Biochemist: A glutamine in a target helix meets both CDR1 and CDR2 of this nanobody. The target is crotonobetainyl-CoA--carnitine CoA-transferase from Pseudoalteromonas, possibly just one domain, and each chain is numbered sequentially.

Target: MTLSKTLLMTTSLFISAFALASDVQFSSVDANNDGVISQTEAKAVPKVAAQFYQLDENKNGELSEAEFKNFKQ

Starting nanobody: QVQLVETGGGLVQAGGSLRLSCVASGGNFEPEYTGWFRQAPGKERDFVAGIMFVFDNIYYQDSVKGRFTISRDNAKNTVYLQMNSLKPEDTAVYYCKANIYSPRNPLERKHVWGRGTLVTVSS

Predicted starting complex, target first:
């Protein structure tokens, strides 16, 4: 009895080139996944920082996902 | 841990002035935002003025521009709302809100509200 069967578990790990592209996603800026973008999170992404005031419609100091829909890439 | 207390509310005649204070105490958190909000009877809580500490922006509701001034004193952990030329429609409970974070872990964030202070402007 000399048969060795190795079960290959392939995890398809892909690094999306789109995630490294120019488009900024809400989820990639929301670092702690709490459903909003804080000023500190936005500061790390210059395009978001530049638009933070216009996007924060209710002026509560953070961006909801709904507010981020107006973000201009 | 962090607590906000509003003071300075009261009864004032139209055209008068009040200065509200939002004093933060406790905890090992730093503010990145403090805002003043107000709720008139039967109405939703509305934004009044806000100060963004990271971006150094100050924002006002259009109806209060030129009459209200938000400012801060970091040594006292206090944010002020100077309210001038008060009108009866400014009557509300005024709340301060802080968005705070832990310096040790900036992803650890909280929202804190004060209990509110009543401002009544009579004609």

Structural biologist: That glutamine is target Gln39. Every structure and outcome here comes from modelling the complex, not from measurement.

Biochemist: What does the first trial, p.Tyr33Phe/p.Leu107Thr in the binder, do?

Structural biologist: Predicted binding is weaker. In CDR1, Phe33 lacks the hydroxyl for bonding to the target's Lys59 backbone. In CDR3, Thr107 still touches target Asn32 but loses the backbone hydrogen bond. Either could be responsible.

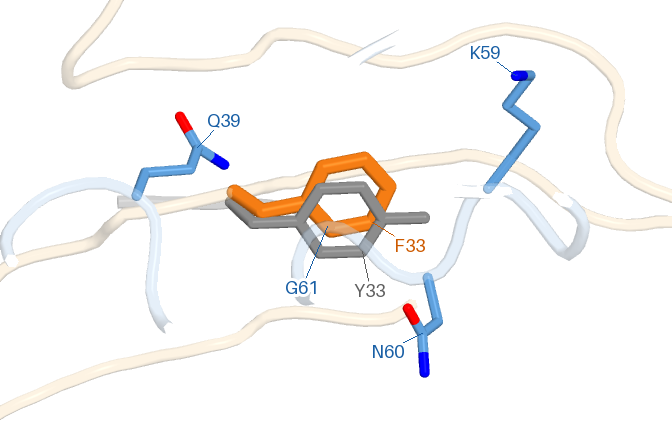
The p.Tyr33Phe replacement near target Lys59, Asn60 and Gly61, with the old side chain gray, the new one orange and target residues blue. Each close-up shows one of several predicted models, with close polar atoms joined by dashes; the text goes by what most predictions agree on, which may be fewer bonds.

Biochemist: And p.Asn99Asp, in CDR3?

Structural biologist: The calculation disfavors it. Asn99 hydrogen-bonds to the target's Asn60 backbone. Aspartate loses that bond and puts negative charge near target Glu62, probably causing repulsion.

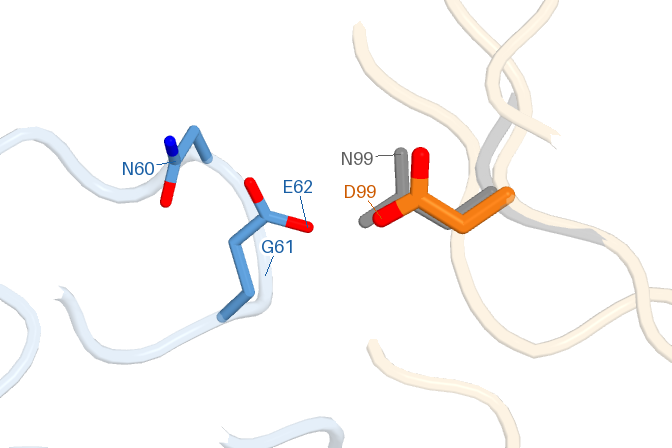
Target Asn60, Gly61 and Glu62 around p.Asn99Asp.

Biochemist: How about p.Val54Ile, in CDR2?

Structural biologist: The predicted effect is positive, making this the current lead. Isoleucine keeps its hold on target Gln39 and packs against target Thr40 instead of Lys43. Its extra carbon may suit that helical surface better.

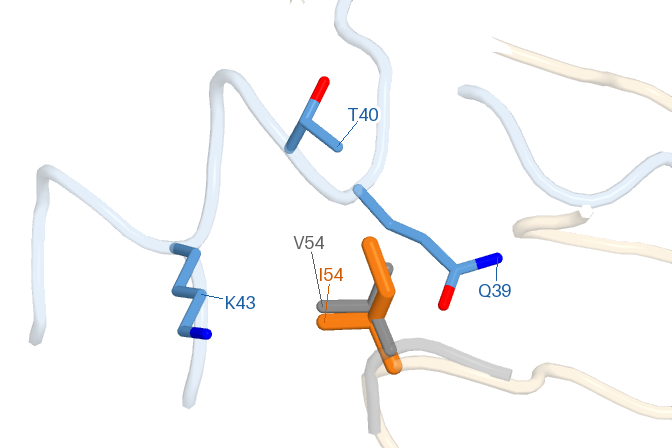
The p.Val54Ile replacement beside target Gln39, Thr40 and Lys43.

Biochemist: What happens with p.Glu32Tyr, in CDR1?

Structural biologist: It is strongly disfavored by the calculation. Binder Glu32 hydrogen-bonds to target Gln39 and Thr40, which a bulky ring presumably cannot reproduce. The variant has no reliable modelled pose, so its contacts are uncertain.

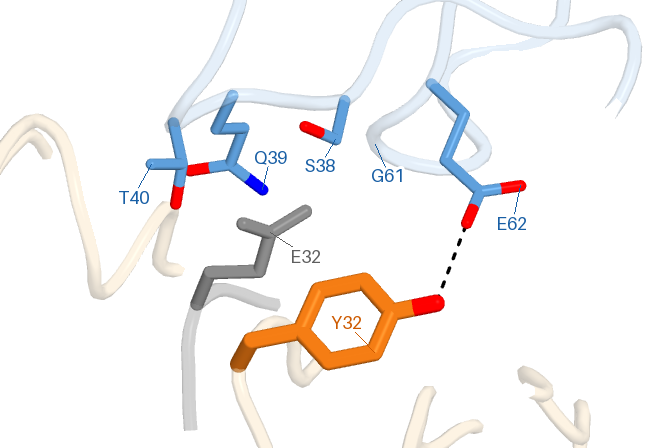
Target Ser38, Gln39 and Thr40 near p.Glu32Tyr.

Biochemist: And p.Ile54Phe?

Structural biologist: Predicted binding weakens. The ring adds contact with target Lys43, but neighboring binder Phe55 loses its backbone bond to target Gln39. The extra bulk may nudge the loop aside.

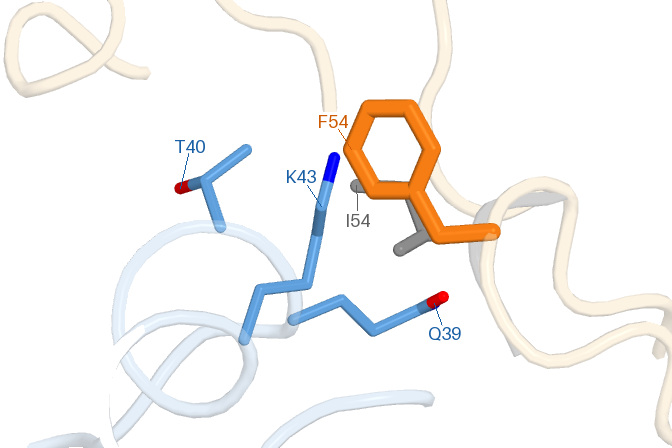
The p.Ile54Phe replacement with target Gln39, Thr40 and Lys43.

Biochemist: What about p.Asn99Gln?

Structural biologist: The predicted effect is about neutral, so the current lead stays. The longer amide still bonds to the target's Asn60 backbone, suggesting that a neutral hydrogen-bond donor matters more than exact length.

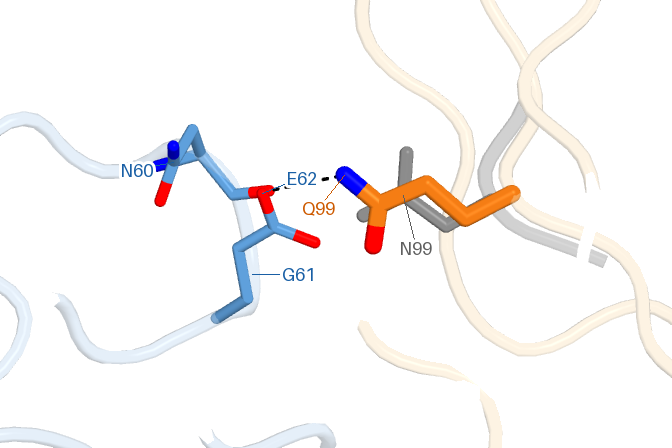
Target Asn60, Gly61 and Glu62 around p.Asn99Gln.

Biochemist: And p.Arg109Lys, in CDR3?

Structural biologist: Predicted binding is essentially unchanged, and arginine stays. Lysine preserves the salt bridges to target Asp34 and Glu41 and the hydrogen bond to target Ser38. Losing the bond to target Asn32 apparently costs little.

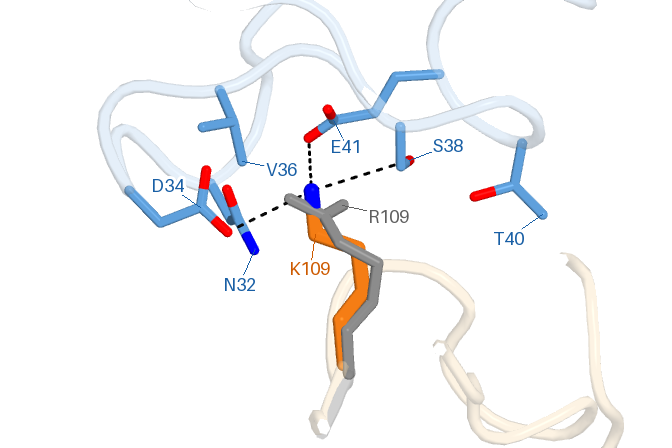
The p.Arg109Lys replacement among target Asn32, Asp34, Ser38 and Glu41.

Biochemist: How does p.Tyr33Asn fare?

Structural biologist: Its predicted effect is strongly negative. Tyrosine lies along target Lys59, Asn60 and Gly61, and asparagine is probably too short to substitute. That is tentative, since the model finds no trustworthy placement.

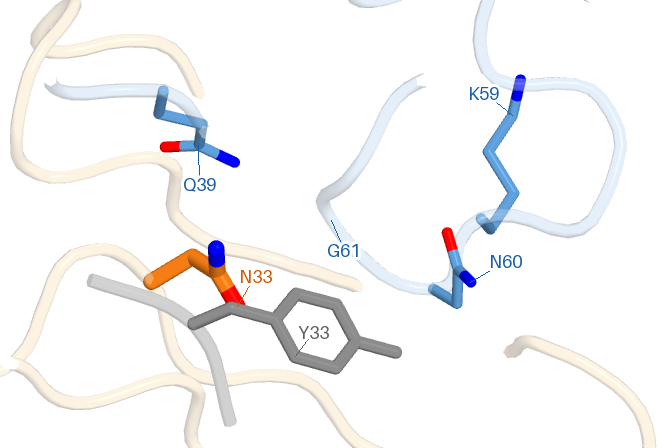
Target Lys59, Asn60 and Gly61 near p.Tyr33Asn.

Biochemist: What of p.Lys97Leu/p.Tyr101Thr, both in CDR3?

Structural biologist: The pair is disfavored by the calculation. In the current lead, Lys97 only grazes target Asn60, while Tyr101 rests on target Thr40. Neither new side chain keeps steady contact, and their effects cannot be separated.

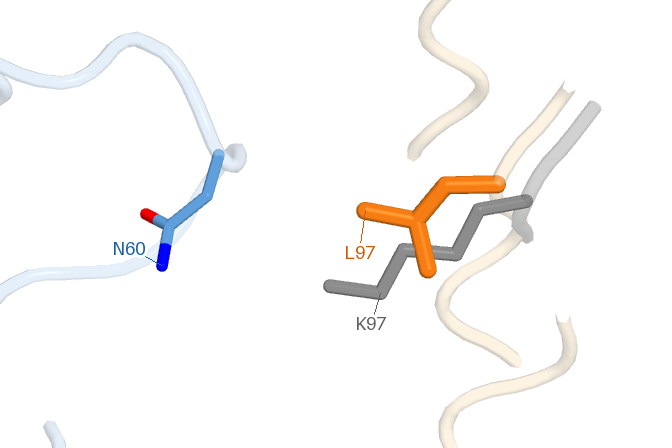
The p.Lys97Leu replacement and target Asn60.

Biochemist: And p.Asn57Leu, in CDR2?

Structural biologist: Predicted binding is weaker. Asn57 sits against target Tyr53, whereas leucine makes no lasting contact, and binder Tyr59 loses its hydrogen bond to target Asp56. Being more hydrophobic does not guarantee packing.

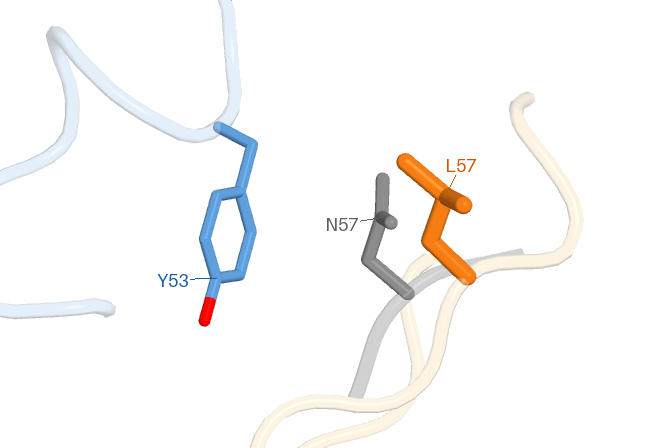
Target Tyr53 beside p.Asn57Leu.

Biochemist: What does p.Tyr33Trp/p.Phe53Leu do?

Structural biologist: The calculation strongly disfavors it. Trp33 keeps the bond to the target's Lys59 backbone but stops packing on that residue, and binder Tyr59 lets go of target Asp56. Binder position 53, in CDR2, merely brushes target Gln39 either way. The larger ring may distort the fit, though this trial does not isolate it.

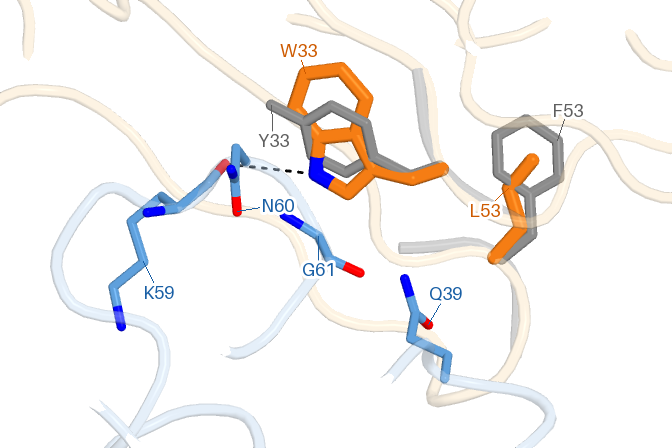
The p.Tyr33Trp/p.Phe53Leu replacements with target Gln39, Lys59, Asn60 and Gly61.

Biochemist: And p.Pro103Leu/p.Arg109Gln, in CDR3?

Structural biologist: Predicted binding is stronger, and both enter the current lead. Binder position 103 has no stable target contact before or after. Gln109 keeps the hydrogen bonds to target Asn32 and Ser38 but gives up the salt bridges. The contacts do not explain the gain, and neither replacement can claim it alone.

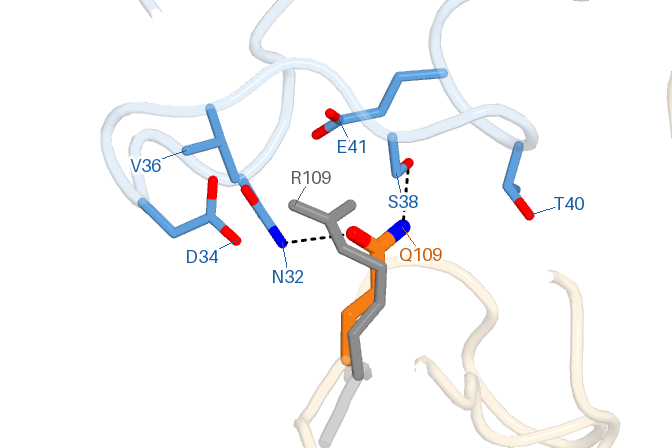
Target Asn32, Asp34, Ser38 and Glu41 around p.Arg109Gln.

Biochemist: How about p.Phe55Leu, in CDR2?

Structural biologist: The predicted effect is large and negative. Phe55 spans target Gln39, Ala42, Lys43, Ala49 and Phe52. Leucine misses the alanines, probably leaving this largely nonpolar patch underfilled.

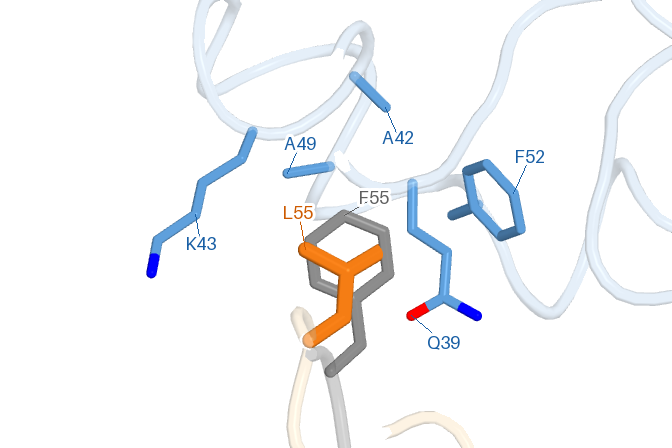
The p.Phe55Leu replacement among target Gln39, Ala42, Lys43, Ala49 and Phe52.

Biochemist: What about p.Tyr33Phe by itself?

Structural biologist: Predicted binding is much weaker than the current lead's. The ring still packs on target Asn60 and Gly61, but the bond to the target's Lys59 backbone disappears. Only the hydroxyl is removed, which suggests it anchors this loop.

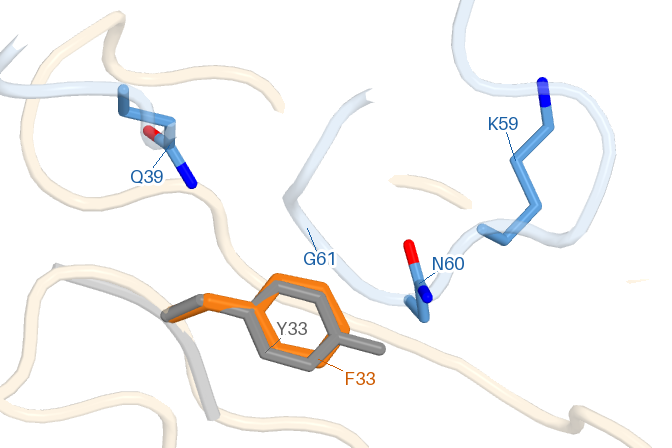
Target Lys59, Asn60 and Gly61 beside p.Tyr33Phe.

Biochemist: And p.Tyr59His, in CDR2?

Structural biologist: It is heavily disfavored by the calculation. Binder Tyr59 packs against target Tyr53, Asp56 and Lys59 and hydrogen-bonds to that aspartate. Histidine bonds to target Tyr53 instead, apparently too short to reach target Asp56.

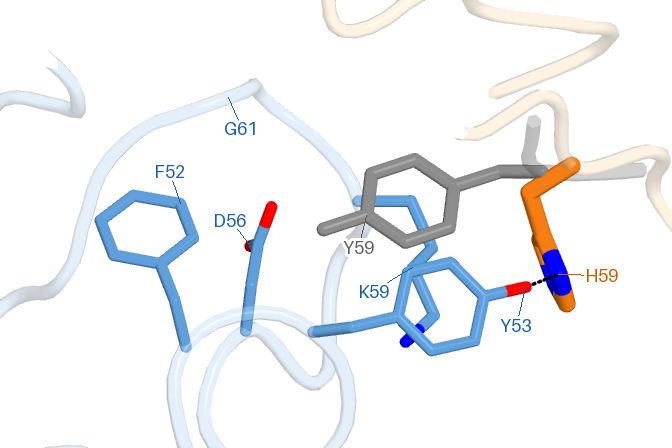
The p.Tyr59His replacement with target Tyr53, Asp56 and Lys59.

Biochemist: What happens with p.Tyr59Phe?

Structural biologist: The predicted effect is negative, though less so than with histidine. Phenylalanine retains the packing on target Tyr53 and Lys59 but loses target Asp56. Both ring and hydroxyl seem to contribute.

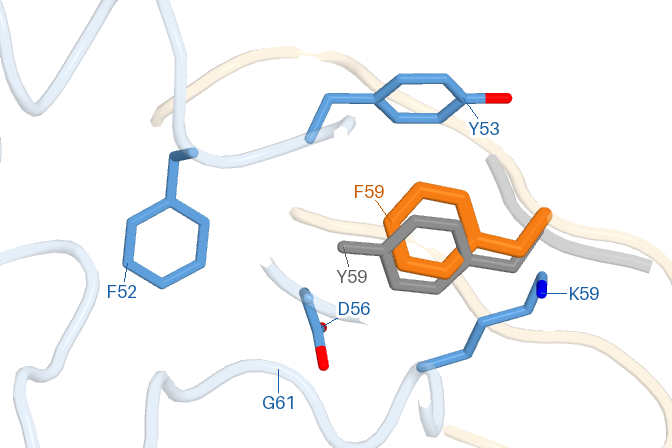
Target Tyr53, Asp56 and Lys59 around p.Tyr59Phe.

Biochemist: And p.Met52Leu, in CDR2?

Structural biologist: The calculation favors it, so it joins the current lead. Leucine keeps contact with target Gln39 and Phe52 and trades target Tyr53 for Gly61, while binder Ile58 gains a backbone bond to that tyrosine. The compact, branched side chain may let the loop settle closer.

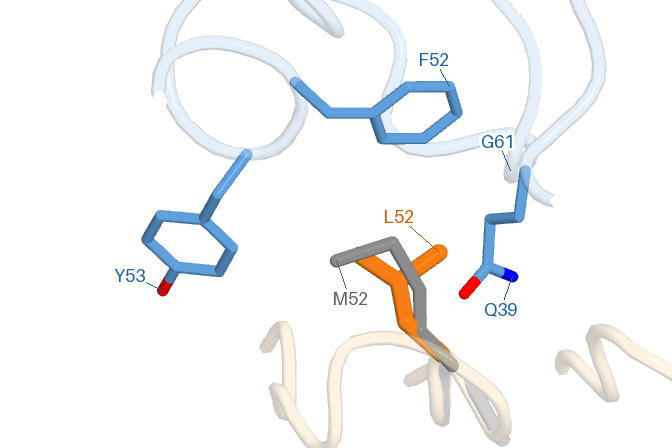
The p.Met52Leu replacement among target Gln39, Phe52, Tyr53 and Gly61.

Biochemist: What about p.Leu52Phe/p.Tyr59Ile?

Structural biologist: Predicted binding is far weaker. Binder Phe52 extends to target Tyr53 and Lys59, but Ile59 loses target Asp56, and binder Ile58 loses its backbone bond. The missing aspartate contact fits the other Tyr59 replacements, although crowding by the new ring could also contribute.

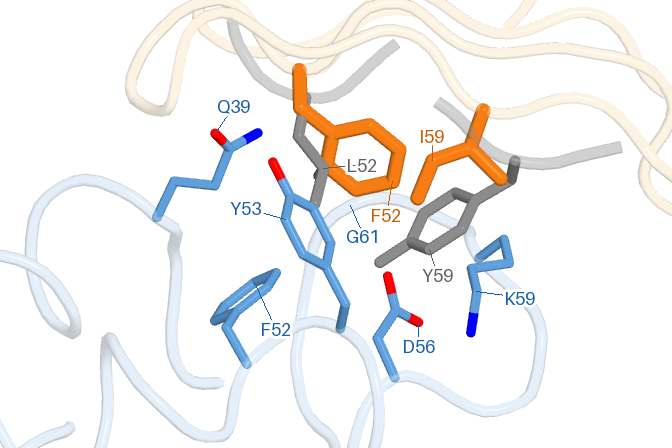
Target Gln39, Phe52, Tyr53, Asp56, Lys59 and Gly61 around p.Leu52Phe/p.Tyr59Ile.

Biochemist: Which design is best overall?

Structural biologist: The one carrying p.Met52Leu/p.Val54Ile/p.Pro103Leu/p.Arg109Gln. Its predicted binding is far stronger than the starting nanobody's, and its interface is modelled confidently.

Final nanobody: QVQLVETGGGLVQAGGSLRLSCVASGGNFEPEYTGWFRQAPGKERDFVAGILFIFDNIYYQDSVKGRFTISRDNAKNTVYLQMNSLKPEDTAVYYCKANIYSLRNPLEQKHVWGRGTLVTVSS

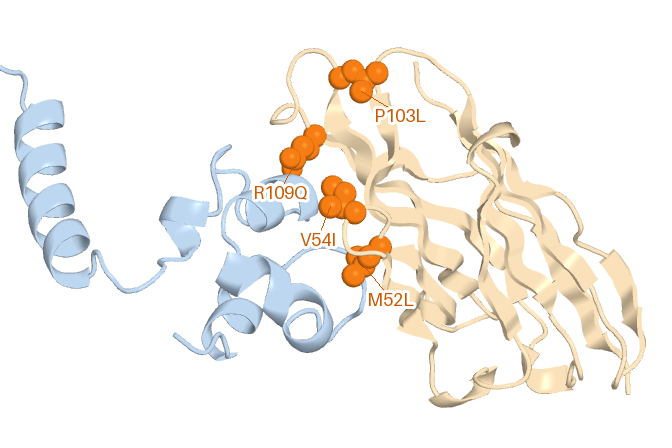
The whole final complex, with the target pale blue, the binder pale orange and side chains that differ from the start as orange spheres.

Biochemist: So what does this target want from a binder?

Structural biologist: Around target Gln39, the predictions favor binder Glu32 for hydrogen bonding, medium-sized aliphatic side chains at binder positions 52 and 54, and an aromatic ring at 55. Along the target loop from Asp56 to Glu62, they favor binder Tyr33 and Tyr59, hydroxyls included, and a neutral amide at binder position 99. Binder Asn57 is preferred to leucine, and binder position 109 seems to need hydrogen bonding more than charge. They argue against negative charge near target Glu62, rings at binder positions 32 and 54, and trimming binder Tyr33, Phe55 or Tyr59.